# Nanobody design against citrate lyase ACP

The target, citrate lyase ACP from a Spirochaetota bacterium: MVEEPGFLLFPAWSCSVMEVSAGFMTKQDALVRFSDENCTLQLEVRSSVSGLFGKAVRKAAGEELSRLNVINGRVWIEDNHALDFVIRARIQAVVMEMREAGCKV

The starting nanobody: EVQLQASGGGLVQAGGSLRLSCAASGSIDDDYILAWYRQSPGKERELVAKSFDKYKNYADSVKGRFTISNDAAKNTVDLQMNSLKPEDTAVYYCNANRFILRDDDDDGYDVWGQGTQVTVSS

Predicted starting complex, target first:
């Protein structure tokens, strides 16, 4: 069991360091976390399945982040057999939520 | 491990063109994000362009003027800069970033080349 990192809560107009998440570690889902850290875009993937599926998750996430024009921040994915479209949907959700909050990602 | 060497900077008149090149010491596959950043004095380093597989993204300030491209035969990432403006004056850095995959013990990495100065005179 991994403790969830603290959600840093700032005033609604502030985006200094914010973390959002989508999805769960339940079967056929993935927990995606996104932080607007001032860094080059970083992505870390951990999958509950073999390395072949992990590479597919990394590729899908990288492609979705590129499609959405995400240029910075840190993304964590904990995959539990999520299908490709689920990975992409969770990525889209955290990016959209981060942008709705006014963060430049 | 990949090492990067940037080149092609110099002095150019406004409206002119330059082509920056970033040579990689190791093979670059489609799992790398390849990017060009720039930094002007007193400002934060900013992304100029990035490439991941077939996807290319550009900063709004350079869109339509700059083009990022990969050349697998030369193992380079290039930045073609057209219609240069004085505000494009900066040190340009290339970057290669490989994502982390914990279940394969792929620790990724984030590698930077040396900067190359671009100066655009009016």
């Amino acid at each position: 069991m991994v403790e969830e990192p603290g959600f840093l809560l700032f005033p609604a107009w502030s985006c200094s360091v914010m973390e959002v998440s989508a999805g769960f570690m339940t079967k056929q889902d993935a927990l995606v976390r996104f932080s607007d850290e001032n860094c080059t875009l970083q992505l870390e993937v951990r999958s509950s399945v073999s390395g072949l599926f992990g590479k597919a998750v990394r590729k899908a996430a990288g492609e979705e982040l590129s499609r959405l024009n995400v240029i910075n921040g840190r993304v964590w994915i904990e995959d539990n057999h999520a299908l490709d479209f689920v990975i992409r949907a969770r990525i889209q959700a955290v990016v959209m939520e981060m942008r709705e909050a006014g963060c430049k990602v | 491990e990949v090492q990067l060497q940037a080149s092609g900077g110099g002095l150019v008149q406004a409206g002119g063109s330059l082509r920056l090149s970033c040579a990689a010491s190791g093979s670059i596959d489609d799992d790398y994000i390849l990017a060009w950043y720039r930094q002007s004095p007193g400002k934060e380093r900013e992304l100029v362009a990035k490439s991941f597989d077939k996807y290319k993204n550009y900063a709004d300030s350079v869109k339509g003027r700059f083009t990022i491209s990969n050349d697998a035969a030369k193992n380079t990432v290039d930045l073609q800069m057209n219609s240069l403006k004085p505000e494009d004056t900066a040190v340009y850095y290339c970057n290669a970033n490989r994502f982390i995959l914990r279940d394969d013990d792929d620790d990724g990495y984030d590698v930077w080349g040396q900067g190359t100065q671009v100066t655009v005179s009016s």

The site on the target combines a strand (Q42 to S47), a helix face (G54 to R67) and nearby loop residues such as T40, L41 and I71. The binder's CDR3 runs along the strand, while CDR1 and CDR2 meet the helix. Numbering is sequential along each chain and follows no antibody scheme.

All structures and binding outcomes here are computed, not measured. Each variant is built on and compared with the incumbent, the best design so far.

## CDR2 on the helix

What does D53S do in CDR2? Its predicted effect is positive, and it joins the incumbent. The aspartate paired with target K59 but sat near the like-charged E63. Serine gives up the salt bridge and hydrogen bonds to E63, so relieving repulsion probably outweighs the loss.

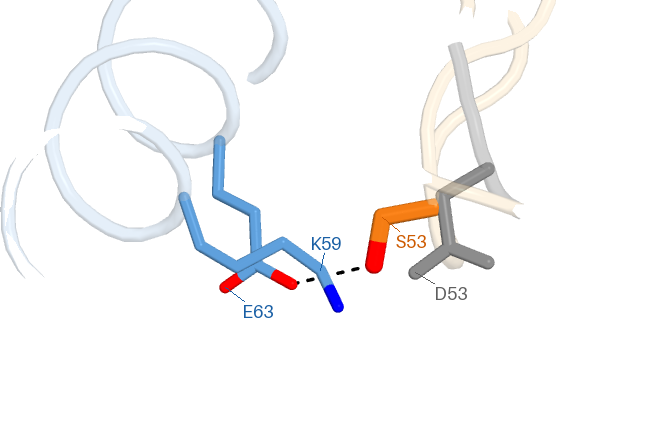
D53S beside target K59 and E63, with the old side chain gray, the new one orange and target residues blue. These views use one predicted model apiece and draw its polar contacts as dashes; the text follows the consensus of the predictions, so the two can differ.

How does F52A fare next door? It comes out far behind in the prediction. The phenylalanine lies against target K59, G62 and E63, whereas the alanine variant cannot be placed reliably. Glycine leaves the helix surface open, and a methyl group is probably too small to cover it.

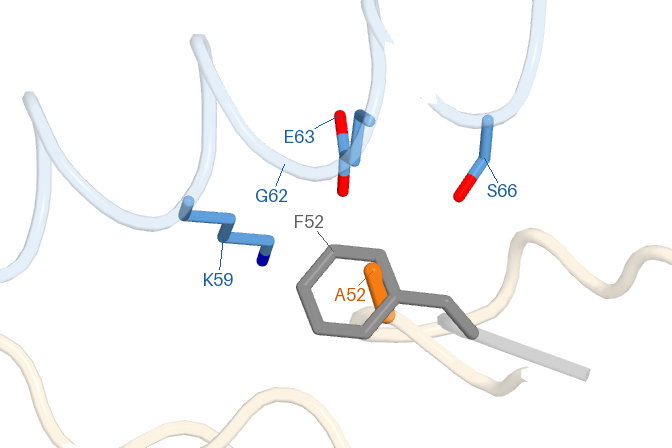
F52A with target K59, G62, E63 and S66.

## CDR3 along the strand

What happens with I100R and R102V together? The prediction is essentially unchanged, so neither is kept. R100 gains a salt bridge to target E44, while V102 loses one and sheds the like-charge contact with target R46. Both retain their backbone hydrogen bonds to the strand. The charge pairing has in effect moved along the loop.

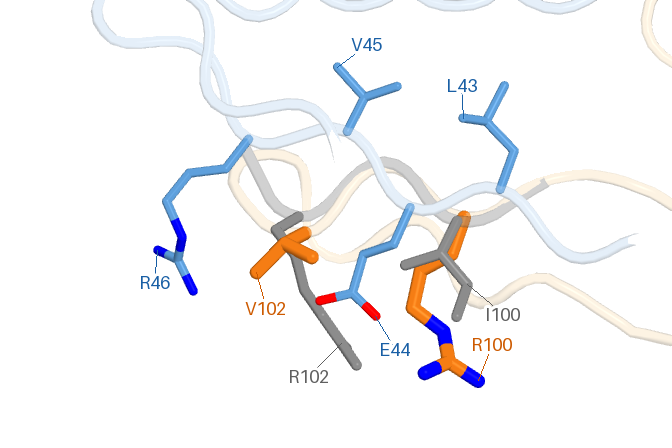
I100R and R102V with target L43, E44, V45 and R46.

And R102Y alone? This variant draws level in the prediction and is set aside. Tyrosine rests against target E44 and R46 and preserves the backbone bond to V45. Losing attraction to E44 and repulsion from R46 may roughly cancel.

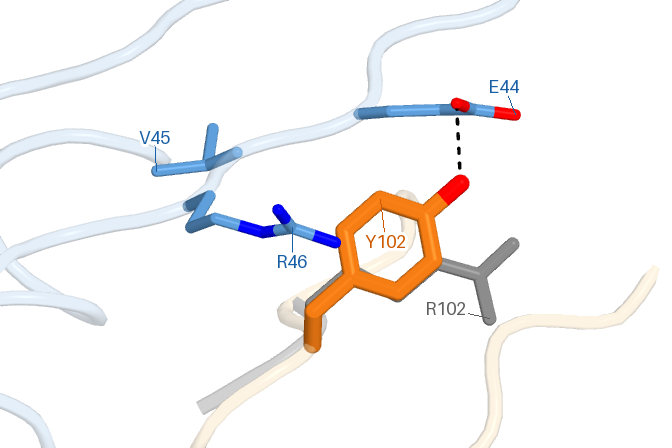
R102Y with target E44, V45 and R46.

What about N97K, at the base of CDR3? It comes out ahead in the prediction and is carried forward. Like the asparagine, lysine hydrogen bonds to the backbone of target L41, but it also bonds to T40. Its longer reach plausibly suits this loop.

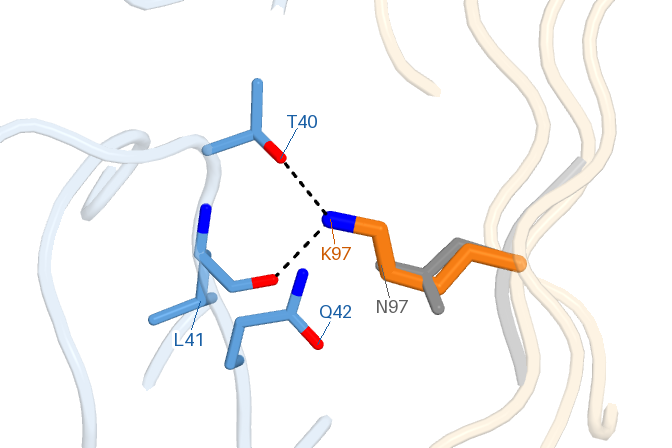
N97K near target T40, L41 and Q42, with the old binder laid onto the new pose.

How do I33L in CDR1 and I100R in CDR3 fare together? The predicted effect is positive, and both enter the incumbent. Neither residue at 33 touches the target consistently. R100 keeps its backbone bonds to target L43 and V45 and joins R102 in pairing with E44. That bridge may help, but an indirect contribution from L33 cannot be separated from it.

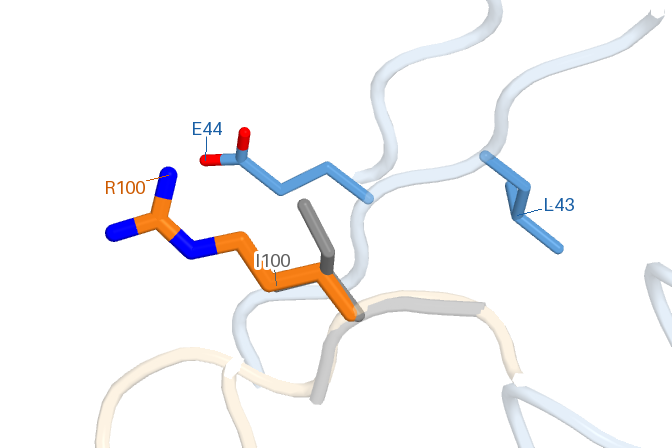
I100R with target L43 and E44.

What does R102V do on this background? Its predicted effect is neutral, and R102 stays. Valine loses the salt bridge to target E44 but lies against E44 and R46, still bonded through its backbone to V45. The backbone seems to matter more here than the side chain.

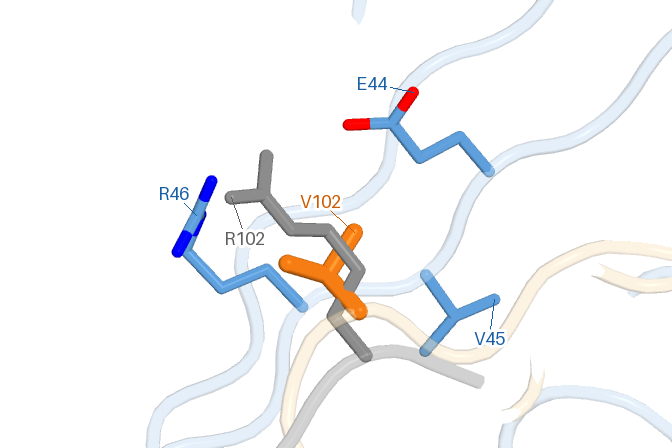
R102V with target E44, V45 and R46.

## The helix around K59 and E63

How does S53E compare? The predicted effect is negative, so serine remains. Glutamate touches target K59 and E63, but replaces the hydrogen bond to E63 with a like-charge encounter. Binder D31 and F52 also lose contact with K59. As with the original aspartate, an acid appears ill suited here.

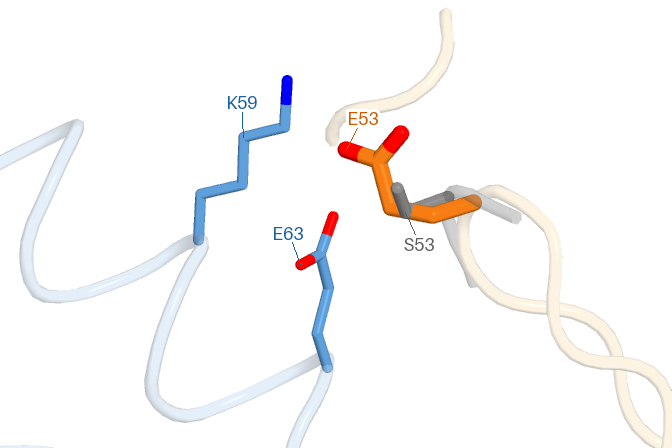
S53E with target K59 and E63.

What follows from F52K? The variant falls far behind in the prediction. The ring's contacts with target K59, G62 and E63 give way to a complex with no dependable arrangement. Lysine could in principle pair with E63, but like alanine it lacks the broad, flat surface this patch seems to need.

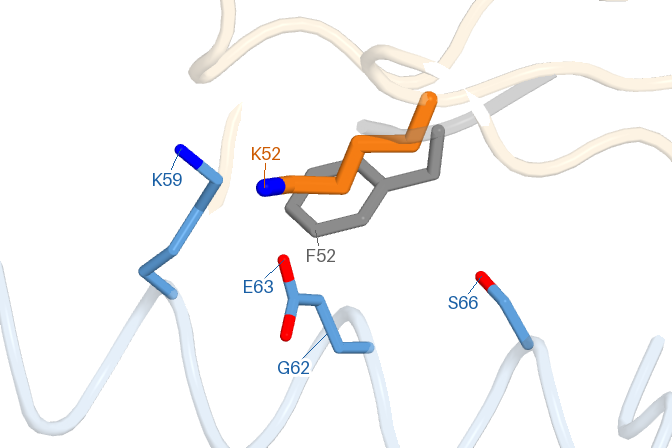
F52K near target K59, G62, E63 and S66, with the variant laid onto the earlier design's pose.

## CDR3 and its neighboring loops

What does D103S change? The prediction barely moves, and the mutation is dropped. Aspartate rests on target R46, whereas serine touches S47 and hydrogen bonds to its backbone. This looks like an even exchange.

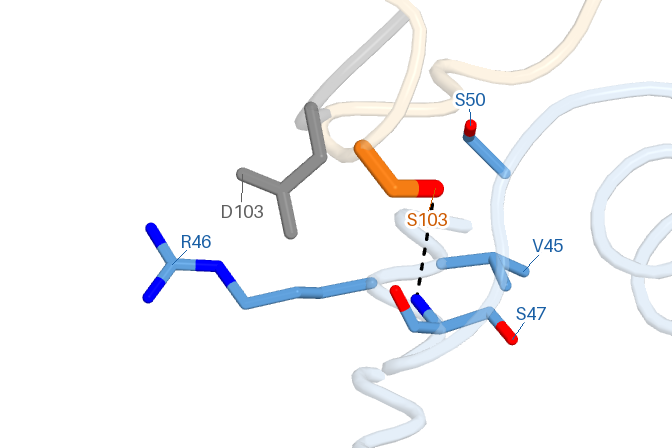
D103S with target V45, R46, S47 and S50.

How do L101F and R102Q perform? They tie with the incumbent in the prediction and are not adopted. F101 meets the same target residues as leucine: V45, G54, K55 and R58. Q102 trades the E44 salt bridge for a hydrogen bond to the S47 backbone. The space between strand and helix apparently accepts either hydrophobic residue at 101.

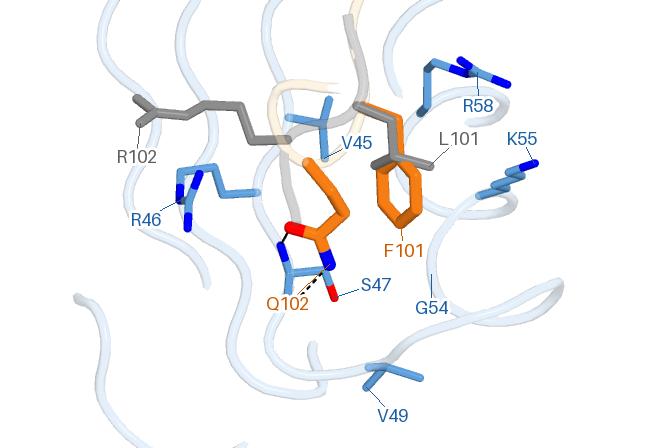
L101F and R102Q with target V45, R46, S47, V49, G54, K55 and R58.

What comes of pairing S53W with F99Y? The predicted effect is strongly negative. In the incumbent, S53 bonds to target E63, and F99 nestles among L41, Q42, L43 and R58. The variant yields no trustworthy pose. Tryptophan might crowd the helix, or tyrosine's hydroxyl might fit poorly, and either or both could be responsible.

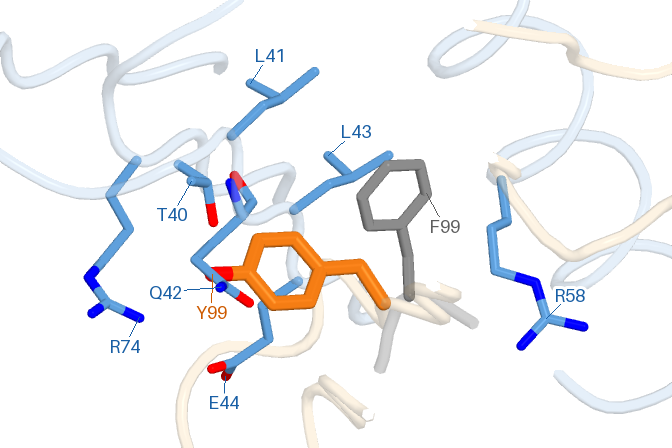
F99Y near target T40 to E44, R58 and R74, with the variant laid onto the earlier design's pose.

What is the effect of D106Y? The predicted result is about the same, so D106 stays. Its salt bridge to target R58 disappears, and tyrosine finds no lasting contact. Binder D31 and D107 pair with R58 instead, which may compensate.

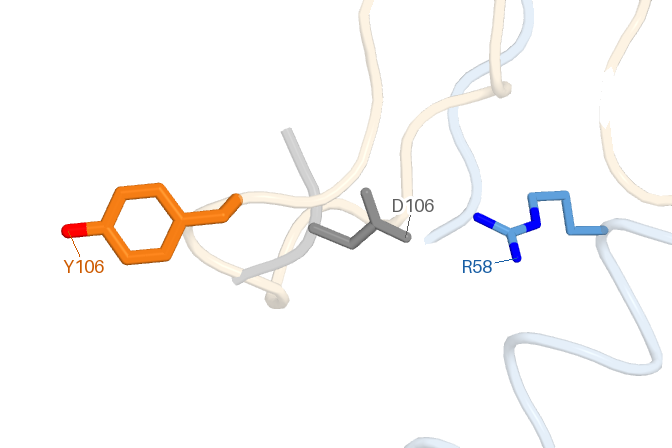
D106Y with target R58.

Where do D31N and F99L leave the design? It comes out far behind in the prediction. N31 only grazes target K59, which D31 held in a salt bridge. L99 retains target L43 and R58 but loses L41 and Q42. Both the lost charge and the smaller side chain could contribute.

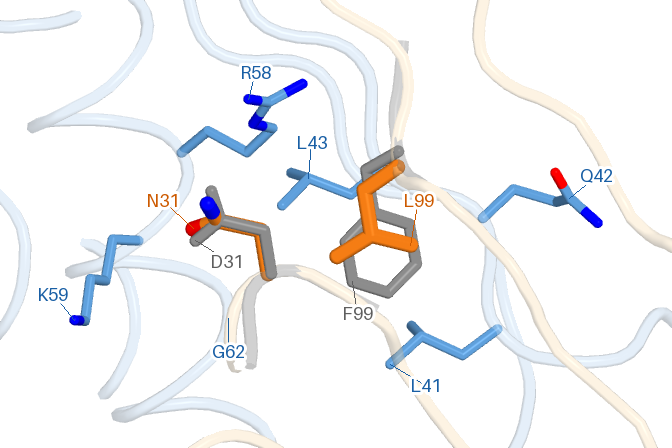
F99L and D31N with target L41, Q42, L43, R58, K59 and G62.

And D106V? The predicted effect is negligible, and the incumbent stands. Valine makes no persistent contact, and binder D31 again picks up target R58. With other acids nearby, the bridge from D106 seems replaceable.

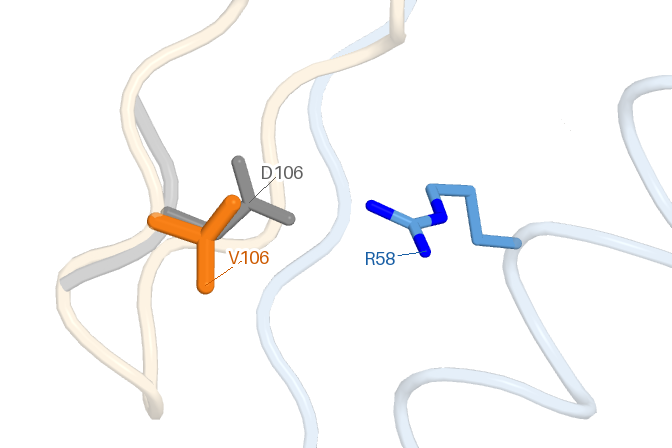
D106V with target R58.

## Aromatic contacts across the site

How do Y55K and N57H fare in CDR2? The pair comes out behind in the prediction. Y55 covers target E63, S66 and R67, while lysine makes no stable contact. H57 still touches target N69 and adds a hydrogen bond to it, but binder D31 and F52 lose K59. The missing ring is a plausible cause, though it is not tested alone.

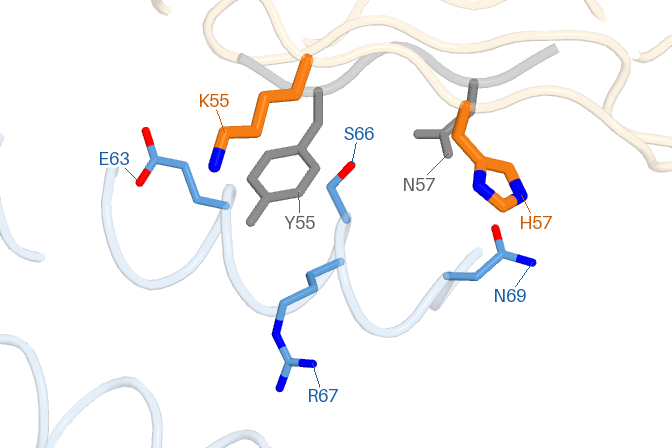
N57H and Y55K with target E63, S66, R67 and N69.

What about F99M with R102Y? The predicted effect is strongly negative. Like leucine, M99 keeps target L43 and R58 but misses L41 and Q42. Y102 hydrogen bonds to target E44, but neither it nor R100 forms a salt bridge there. Since R102Y was neutral earlier, suspicion falls on F99M, although that comparison predates R100.

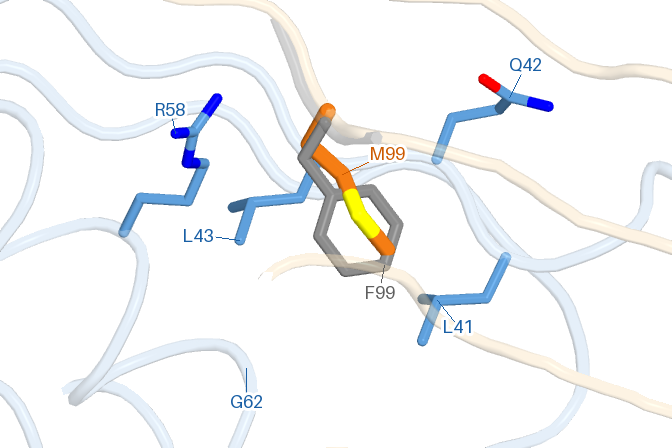
F99M with target L41, Q42, L43, R58 and G62.

## What this target wants

The best design carries I33L, D53S, N97K and I100R. It comes out far ahead of the start in the prediction, with a confidently modelled interface.

Its sequence: EVQLQASGGGLVQAGGSLRLSCAASGSIDDDYLLAWYRQSPGKERELVAKSFSKYKNYADSVKGRFTISNDAAKNTVDLQMNSLKPEDTAVYYCNAKRFRLRDDDDDGYDVWGQGTQVTVSS

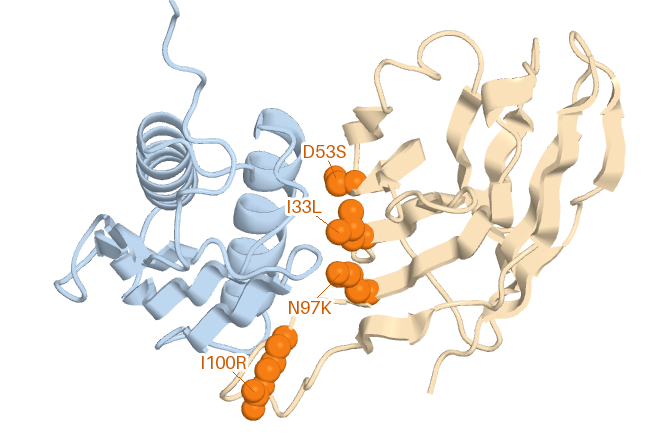
The final complex, with the target pale blue, the binder pale orange and side chains that differ from the start as orange spheres.

The predictions favor phenylalanine at binder position 52, covering the helix at target G62, and at 99, beside target L41 and L43. The evidence is direct for 52, while 99 was only changed in pairs. Y55 and the acidic D31 also look worth keeping, with the same caveat.

Along the strand, they favor intact backbone pairing from binder positions 100 and 102, with a hydrophobic residue at 101. Lysine suits 97, reaching target T40 and L41, and arginine at 100, introduced with L33, complements target E44. Position 53 does best with a small, neutral hydrogen-bonding residue facing target E63.

The side chains at 102, 103 and 106 tolerate the substitutions tried, with no predicted gain. The changes to avoid are an acid at 53, loss of the ring at 52 and, probably, any replacement of F99.